The surface this nanobody covers on the YopX protein domain-containing protein from Hymenobacter is assembled from helices, strands and loops, and it mixes aromatic and aliphatic side chains with polar and acidic ones.

The target sequence is: MARPKPVTYGLYSWTPDFGFRYIHPANRRTFEWLEPMGKLFEKIDETEDWILLRYDEQQFKVSGELFQELHDKPPFSFGDLVEETNPEPGRPAHRGLISDVYWNEAQHRASFQLVEKKRKVKRVFEADELRLS

The starting nanobody (VHH) sequence is: EVQLVESGGGVVQPGGSLRLSCAASGSTLSNNPMAWYRQAPGKQRELVALIRTDGNTISADSVKGRFTISRVNAKDTVYLQMNSLRPEDTALYYCYMYRGVRGIYSKYWGQGTLVTVSS

Predicted structure:
């Protein structure tokens, strides 16, 4: 029985100020629009010249030079329905689908944004502020 | 709140060396990616070198083998060692920090230090 390859997670520390040579020409505009700094990517393929990153349903060919591999997995992923565990008194808990996954390098912890009723919630939630719903 | 102060710029002859320093306050260096950028007159600002939180470094092709970024966390200081300087390295050099809060990064720039390479 074949087993799927383990997923490699990592950061891609790039902004347009670094120059576009790191980003495959076909992906430059979409990767810039994504704003990759701080986002947690899956590395799903690797060739001599390029790695293939995935973020939600989007994929990007980029230079491996800027990829920083992480050894920890996020507790939630895209498409998970989550809810706030300890909302402020008198306010309903936020509940929504994971729309962004971030990584805090200093604390070695993931954080998240949600889409609630088709609206992106501005607040960024720490992993311990959410649970699966 | 975060302040970055560059120093070490000056006038140097081609083939010479300089070391730029960037002192950070209001945040610890070890928890944030740091970079040096430069901007020559009439050109766009460009990345020179980046040091990641894991200590690995990336340099622009135009400076590979000549410039080295490093960091001393005990001093909250990042350095750019510039060797074999050329006239095209003449630029205003900026220190740059990506400071993350809850995984969202903000950009902080220093004021710049001028490097002039001329005979």
């Amino acid at each position: 029985m074949a087993r799927p390859k383990p997923v490699t997670y990592g950061l891609y520390s790039w902004t347009p100020d670094f120059g576009f040579r790191y980003i495959h020409p076909a992906n430059r505009r979409t990767f810039e629009w994504l704003e990759p700094m701080g986002k947690l990517f899956e590395k799903i393929d690797e060739t001599e010249d390029w790695i293939l990153l995935r973020y939600d349903e989007q994929q990007f060919k980029v230079s491996g030079e800027l990829f920083q591999e992480l050894h920890d997995k996020p507790p939630f992923s895209f498409g998970d329905l989550v809810e706030e565990t300890n909302p402020e008194p008198g306010r309903p808990a936020h509940r929504g689908l994971i729309s962004d996954v971030y990584w805090n390098e200093a604390q070695h912890r993931a954080s998240f944004q949600l889409v609630e009723k088709k609206r992106k919630v501005k607040r960024v939630f720490e992993a311990d502020e959410l649970r699966l719903s | 709140e975060v302040q970055l102060v560059e120093s070490g710029g000056g006038v140097v002859q081609p083939g010479g060396s300089l070391r730029l320093s960037c002192a950070a306050s209001g945040s610890t260096l070890s928890n944030n990616p740091m970079a040096w950028y430069r901007q020559a007159p009439g050109k766009q600002r460009e990345l020179v070198a980046l040091i990641r939180t894991d200590g690995n470094t990336i340099s622009a092709d135009s400076v590979k083998g000549r410039f080295t970024i490093s960091r001393v966390n005990a001093k909250d200081t990042v350095y750019l060692q510039m060797n074999s300087l050329r006239p095209e390295d003449t630029a205003l050099y900026y220190c740059y920090m990506y400071r993350g809060v809850r995984g969202i990064y903000s950009k902080y720039w220093g004021q710049g230090t001028l490097v002039t390479v001329s005979s």

All structures and binding outcomes here come from a model, and none is measured. Residues are numbered sequentially along each chain, not by an antibody scheme. Each variant is made from the running best, initially the starting design, and compared with it.

What does Gly103Ser do in the binder's CDR3? It is predicted to diminish binding and is not kept. The glycine grazes target Gly38, Tyr102, Trp103, Asn104 and Ser111. The model cannot place the variant with confidence, so its contacts are unknown, but the loop may need glycine's small size or backbone freedom here.

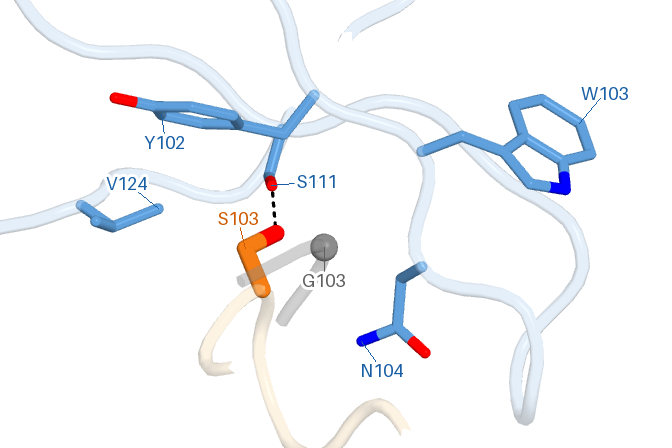
Gly103Ser is shown near target Tyr102, Trp103 and Ser111, with the old residue gray, the new one orange and the target's residues blue. Here and below, any dashes link polar atoms that lie close in one sampled model; the text goes by what most predictions agree on, which may be fewer bonds.

How does Arg52Ser fare in CDR2? Predicted affinity is lower, so the starting design stays. The arginine hydrogen-bonds to the backbone of target Phe67 and rests against Gln68. Serine may be too short to reach this surface, although the variant has no reliable pose to confirm that.

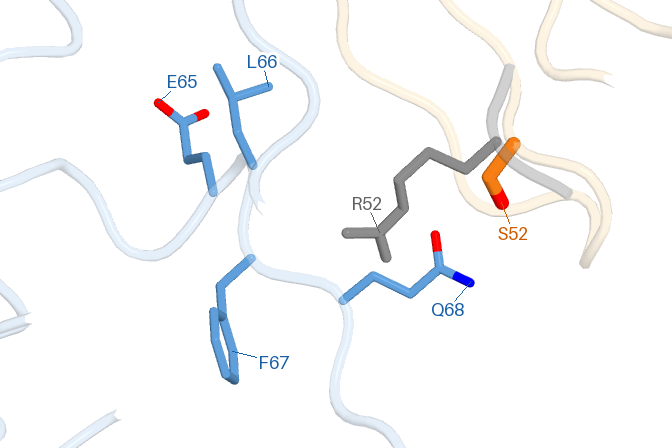
Arg52Ser is laid onto the earlier design's pose beside target Leu66, Phe67 and Gln68.

What follows from exchanging rings in CDR3 with Tyr105His? This variant is less likely to bind, by the model, and is dropped. The tyrosine lies against target Met37 and Gly38 and hydrogen-bonds to target Glu105. The new binding geometry is uncertain, but a smaller, more polar ring plausibly covers that patch less well.

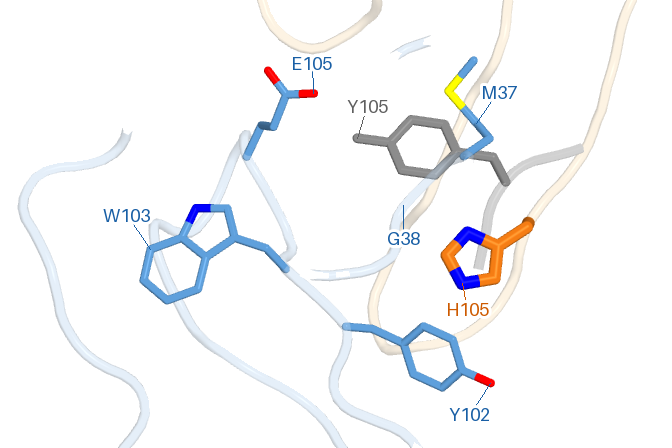
Tyr105His is overlaid on the earlier pose, with target Met37, Gly38 and Glu105.

What is the effect of Tyr96Gln, at the base of CDR3? It is predicted to boost binding greatly, and the variant becomes the running best. The tyrosine only brushes target Asp17, and the glutamine makes no lasting contact with the target, so direct contacts do not explain the gain.

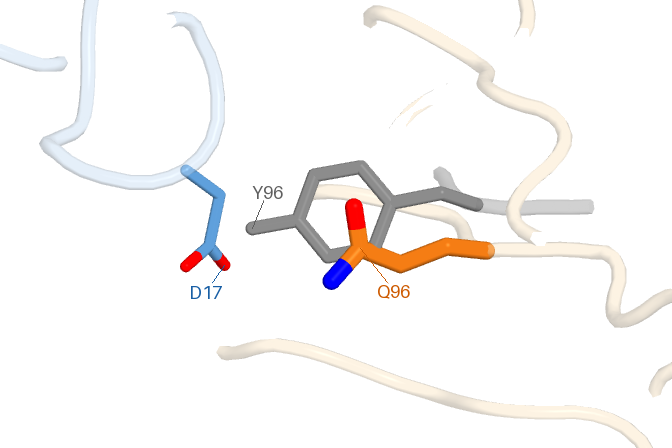
Tyr96Gln is shown with target Asp17.

With Gln96 carried forward, how does Asn31Pro in CDR1 compare? Predicted affinity is about the same, and the running best keeps Asn31. Proline gives up the asparagine's packing against target Glu105 and Ala106. Elsewhere, binder Tyr37, Gln96 and Tyr98 gain hydrogen bonds to target Asp17, binder Arg52 loses its bond to the backbone of target Leu66, and binder Lys64 no longer sits near the like charge of target Arg21. These changes may roughly cancel.

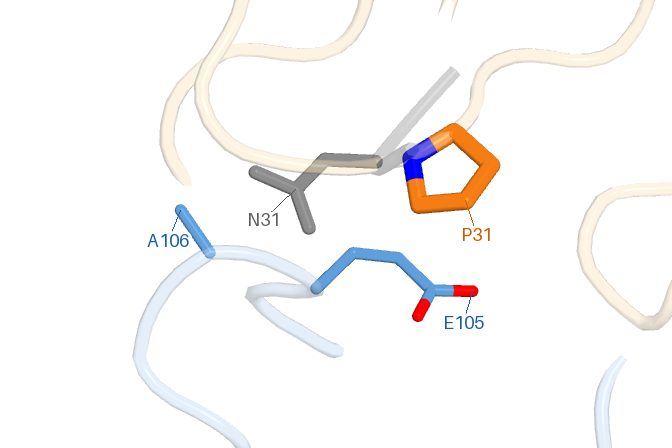
Asn31Pro appears beside target Glu105 and Ala106.

What happens when CDR3 takes Arg102Tyr? The mutation is expected to reduce affinity sharply and is discarded. The arginine forms salt bridges with target Glu126 and Glu129 and hydrogen-bonds to the Val124 backbone, though it lies near the target's positive Arg123. Tyrosine loses these interactions while keeping the backbone hydrogen bond to target Ser111 and the packing against Val124 and Glu126. This variant alone cannot separate the cost of the lost bonds from that of fitting a rigid ring.

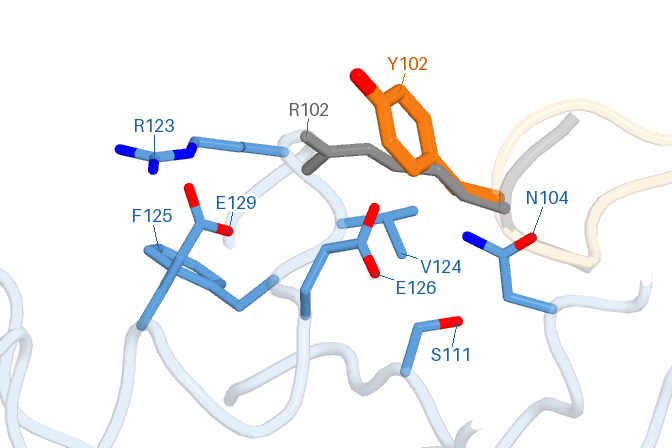
Arg102Tyr is drawn among target Ser111, Arg123, Val124, Glu126 and Glu129.

And what of Arg102Ser at the same position? It is predicted to be harmless but brings no clear gain, so Arg102 stays. Serine keeps the backbone bond to target Ser111, touches Val124 and hydrogen-bonds to Glu126. The salt bridges therefore look dispensable when a small polar group takes over, which suggests that tyrosine suffers from its shape or from offering Glu126 no hydrogen bond.

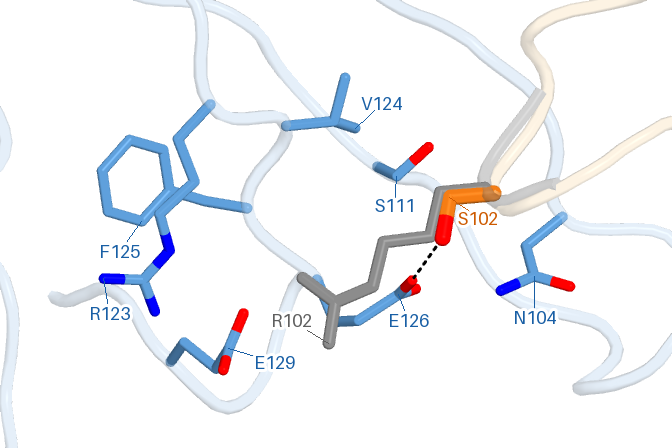
Arg102Ser is drawn with target Ser111, Val124, Glu126 and Glu129.

How does the design respond to Pro33Ile in CDR1? Predicted affinity is higher, making this the running best. Proline has no persistent target contact, whereas isoleucine reaches target Met37. Pairing an aliphatic side chain with methionine probably buries enough nonpolar surface to outweigh the hydrogen bond lost between binder Arg52 and the backbone of target Glu65.

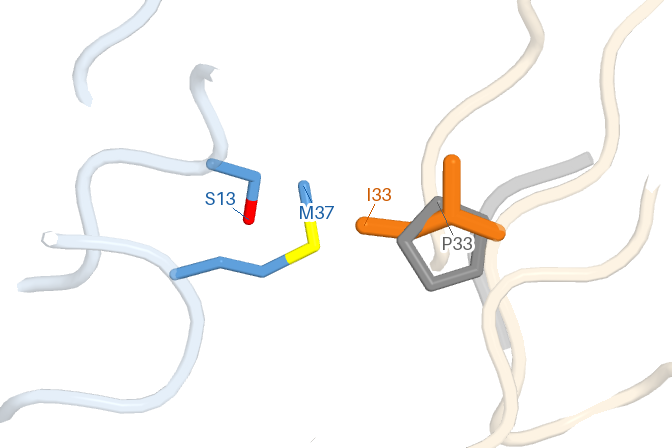
Pro33Ile is shown near target Ser13 and Met37.

With Ile33 in place, what does Arg52Phe do in CDR2? It is expected to enhance affinity and is carried forward. In the running best, the arginine leans on target Leu66 and hydrogen-bonds to its backbone. Phenylalanine gives up that bond but packs against target Ser13, Phe18 and Leu66, while binder Ile58 gains contact with target Tyr22. A ring seems to suit this largely hydrophobic patch better than a charged group does.

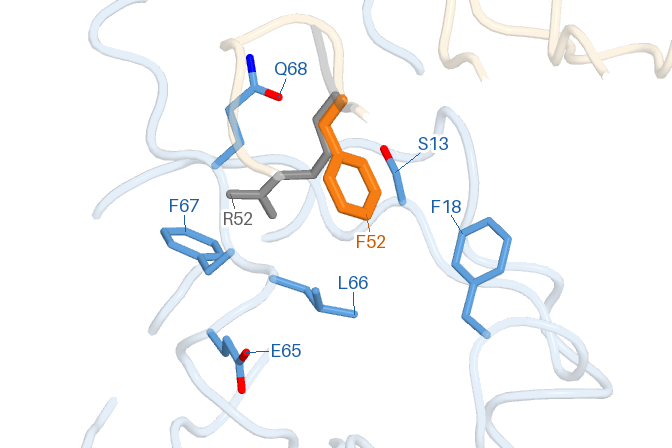
Arg52Phe appears with target Ser13, Phe18, Leu66 and Gln68.

What comes of Gly103Trp in CDR3? It is predicted to be harmful, and glycine stays. Tryptophan presses against target Gly38, Tyr102, Ser111 and Val124, and binder Tyr98 gains contact with target Thr15. However, binder Asn31 loses its packing with target Glu105, binder Ile33 parts from target Met37, and binder Tyr37 loses its hydrogen bond to target Asp17. Where glycine merely skims the surface, a side chain may shift the rest of the interface.

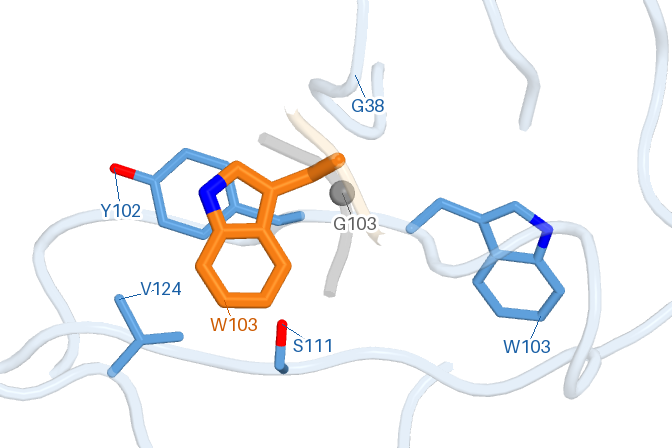
Gly103Trp is shown among target Gly38, Tyr102, Ser111 and Val124.

Where does Phe52Lys in CDR2 leave the design? The model rates it less likely to bind, so Phe52 remains. Lysine only skims target Glu65, Leu66 and Phe67, in place of the ring's packing with Ser13, Phe18 and Leu66. Binder Ile58 trades target Tyr22 for Glu65, binder Tyr98 engages target Thr15, and binder Tyr37 loses its bond to target Asp17. Taken with serine and arginine, this suggests that position 52 benefits from packing more than from positive charge.

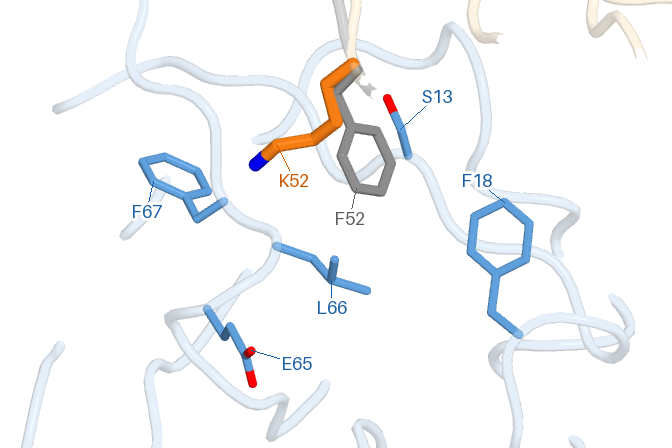
Phe52Lys is drawn near target Ser13, Phe18, Glu65 and Leu66.

What is the result of Leu50Ala in CDR2? The mutation is predicted to be helpful and joins the running best. Alanine still touches target Phe18, as leucine does. Binder Ile58 now reaches that ring too, and binder Tyr98 settles against target Thr15. The smaller side chain plausibly lets its neighbours fit more closely around Phe18.

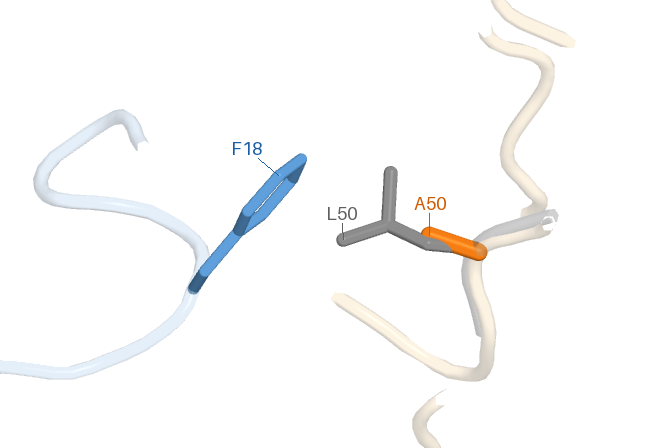
Leu50Ala is shown beside target Phe18.

How does Gly103Thr in CDR3 fare on this background? Predicted affinity is much lower, and the variant is set aside. Threonine packs against target Tyr102 and Val124, and binder Lys107 gains a salt bridge to target Asp17. Yet binder Arg102 loses its backbone bond to target Ser111, binder Tyr37 its bond to target Asp17, and binder Asn31 its contact with target Glu105. A side chain that branches close to the backbone may be especially hard for this loop to accommodate.

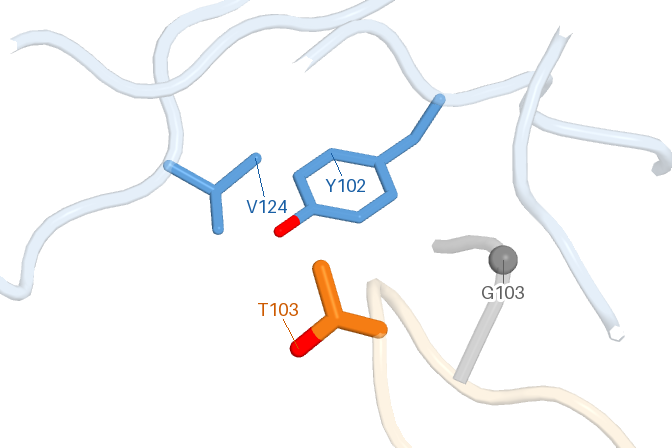
Gly103Thr is shown with target Tyr102 and Val124, the old binder laid onto the new pose.

What about Gly103Asn at that site? It is expected to reduce affinity and is not adopted. Asparagine meets target Tyr102 and Val124 and hydrogen-bonds to Gln113, and binder Lys107 again pairs with target Asp17. Binder Arg102 escapes the like charge of target Arg123 but loses its backbone bond to Ser111, and binder Asn31 leaves target Glu105. New local contacts apparently do not repay disturbing the arrangement that glycine allows.

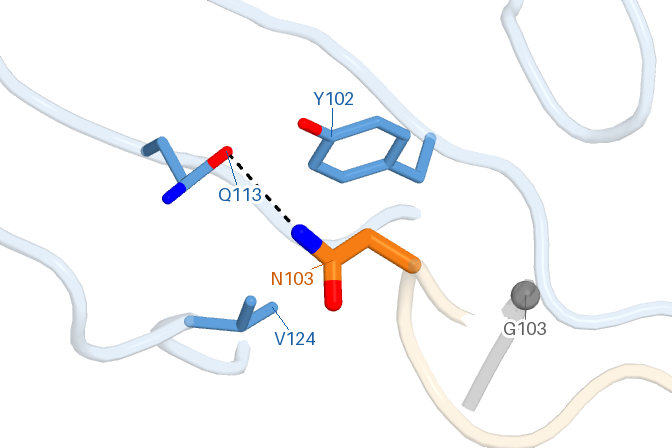
Gly103Asn appears with target Tyr102, Gln113 and Val124, the old binder overlaid on the new pose.

What does Ile58Arg do in CDR2? It is predicted to diminish binding greatly, so Ile58 is retained. The isoleucine rests against target Phe18. Arginine instead contacts target Leu66 and hydrogen-bonds to the backbone of target Glu65, while binder Asn56 loses its own bond to that backbone. The likely cost is less hydrophobic cover for Phe18, with a hydrogen bond merely changing hands.

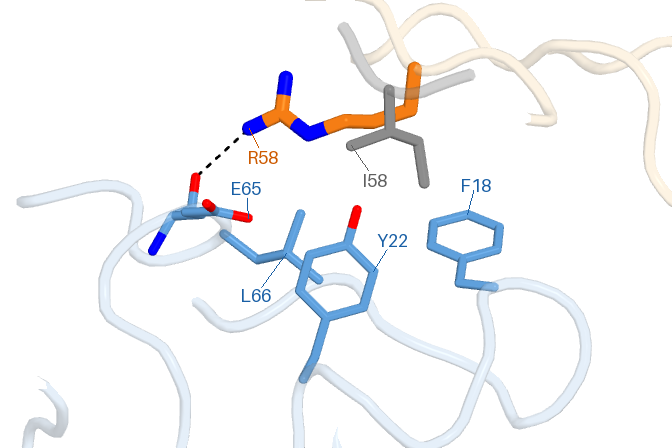
Ile58Arg is drawn with target Phe18, Tyr22, Glu65 and Leu66.

The best design overall carries Pro33Ile/Leu50Ala/Arg52Phe/Tyr96Gln. Its predicted affinity is far higher than that of the starting design, and its interface is modelled with confidence.

Its sequence is: EVQLVESGGGVVQPGGSLRLSCAASGSTLSNNIMAWYRQAPGKQRELVAAIFTDGNTISADSVKGRFTISRVNAKDTVYLQMNSLRPEDTALYYCQMYRGVRGIYSKYWGQGTLVTVSS

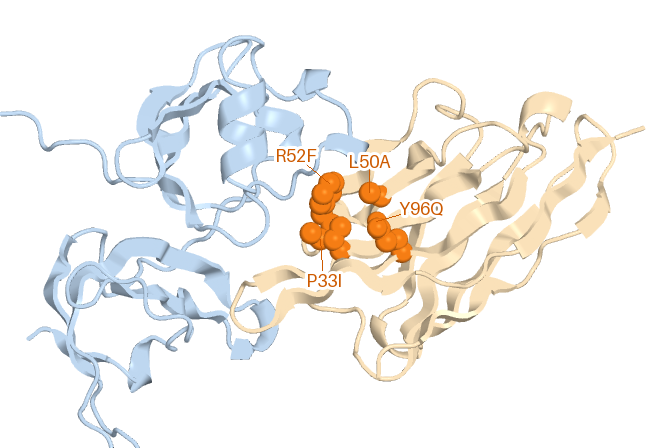
The whole final complex shows the target in pale blue and the binder in pale orange, with side chains that differ from the start as orange spheres.

The predictions favor a binder that fits nonpolar side chains around target Phe18, Leu66 and Met37. On the binder, that means an aromatic ring at 52, a small residue at 50 and aliphatic side chains at 33 and 58, supported by Leu47, Tyr98 and Tyr105. Glutamine is strongly preferred to tyrosine at 96, for reasons the contacts leave open. Binder Tyr37, Thr53 and Asn56 supply hydrogen bonds around this core, though no variant tests them.

In CDR3, the predictions favor glycine at 103 and either arginine or serine at 102, each offering target Glu126 a polar partner. They argue against tyrosine at 102, histidine at 105, serine or lysine at 52, arginine at 58, and every side chain tried at 103, even those that add contacts of their own.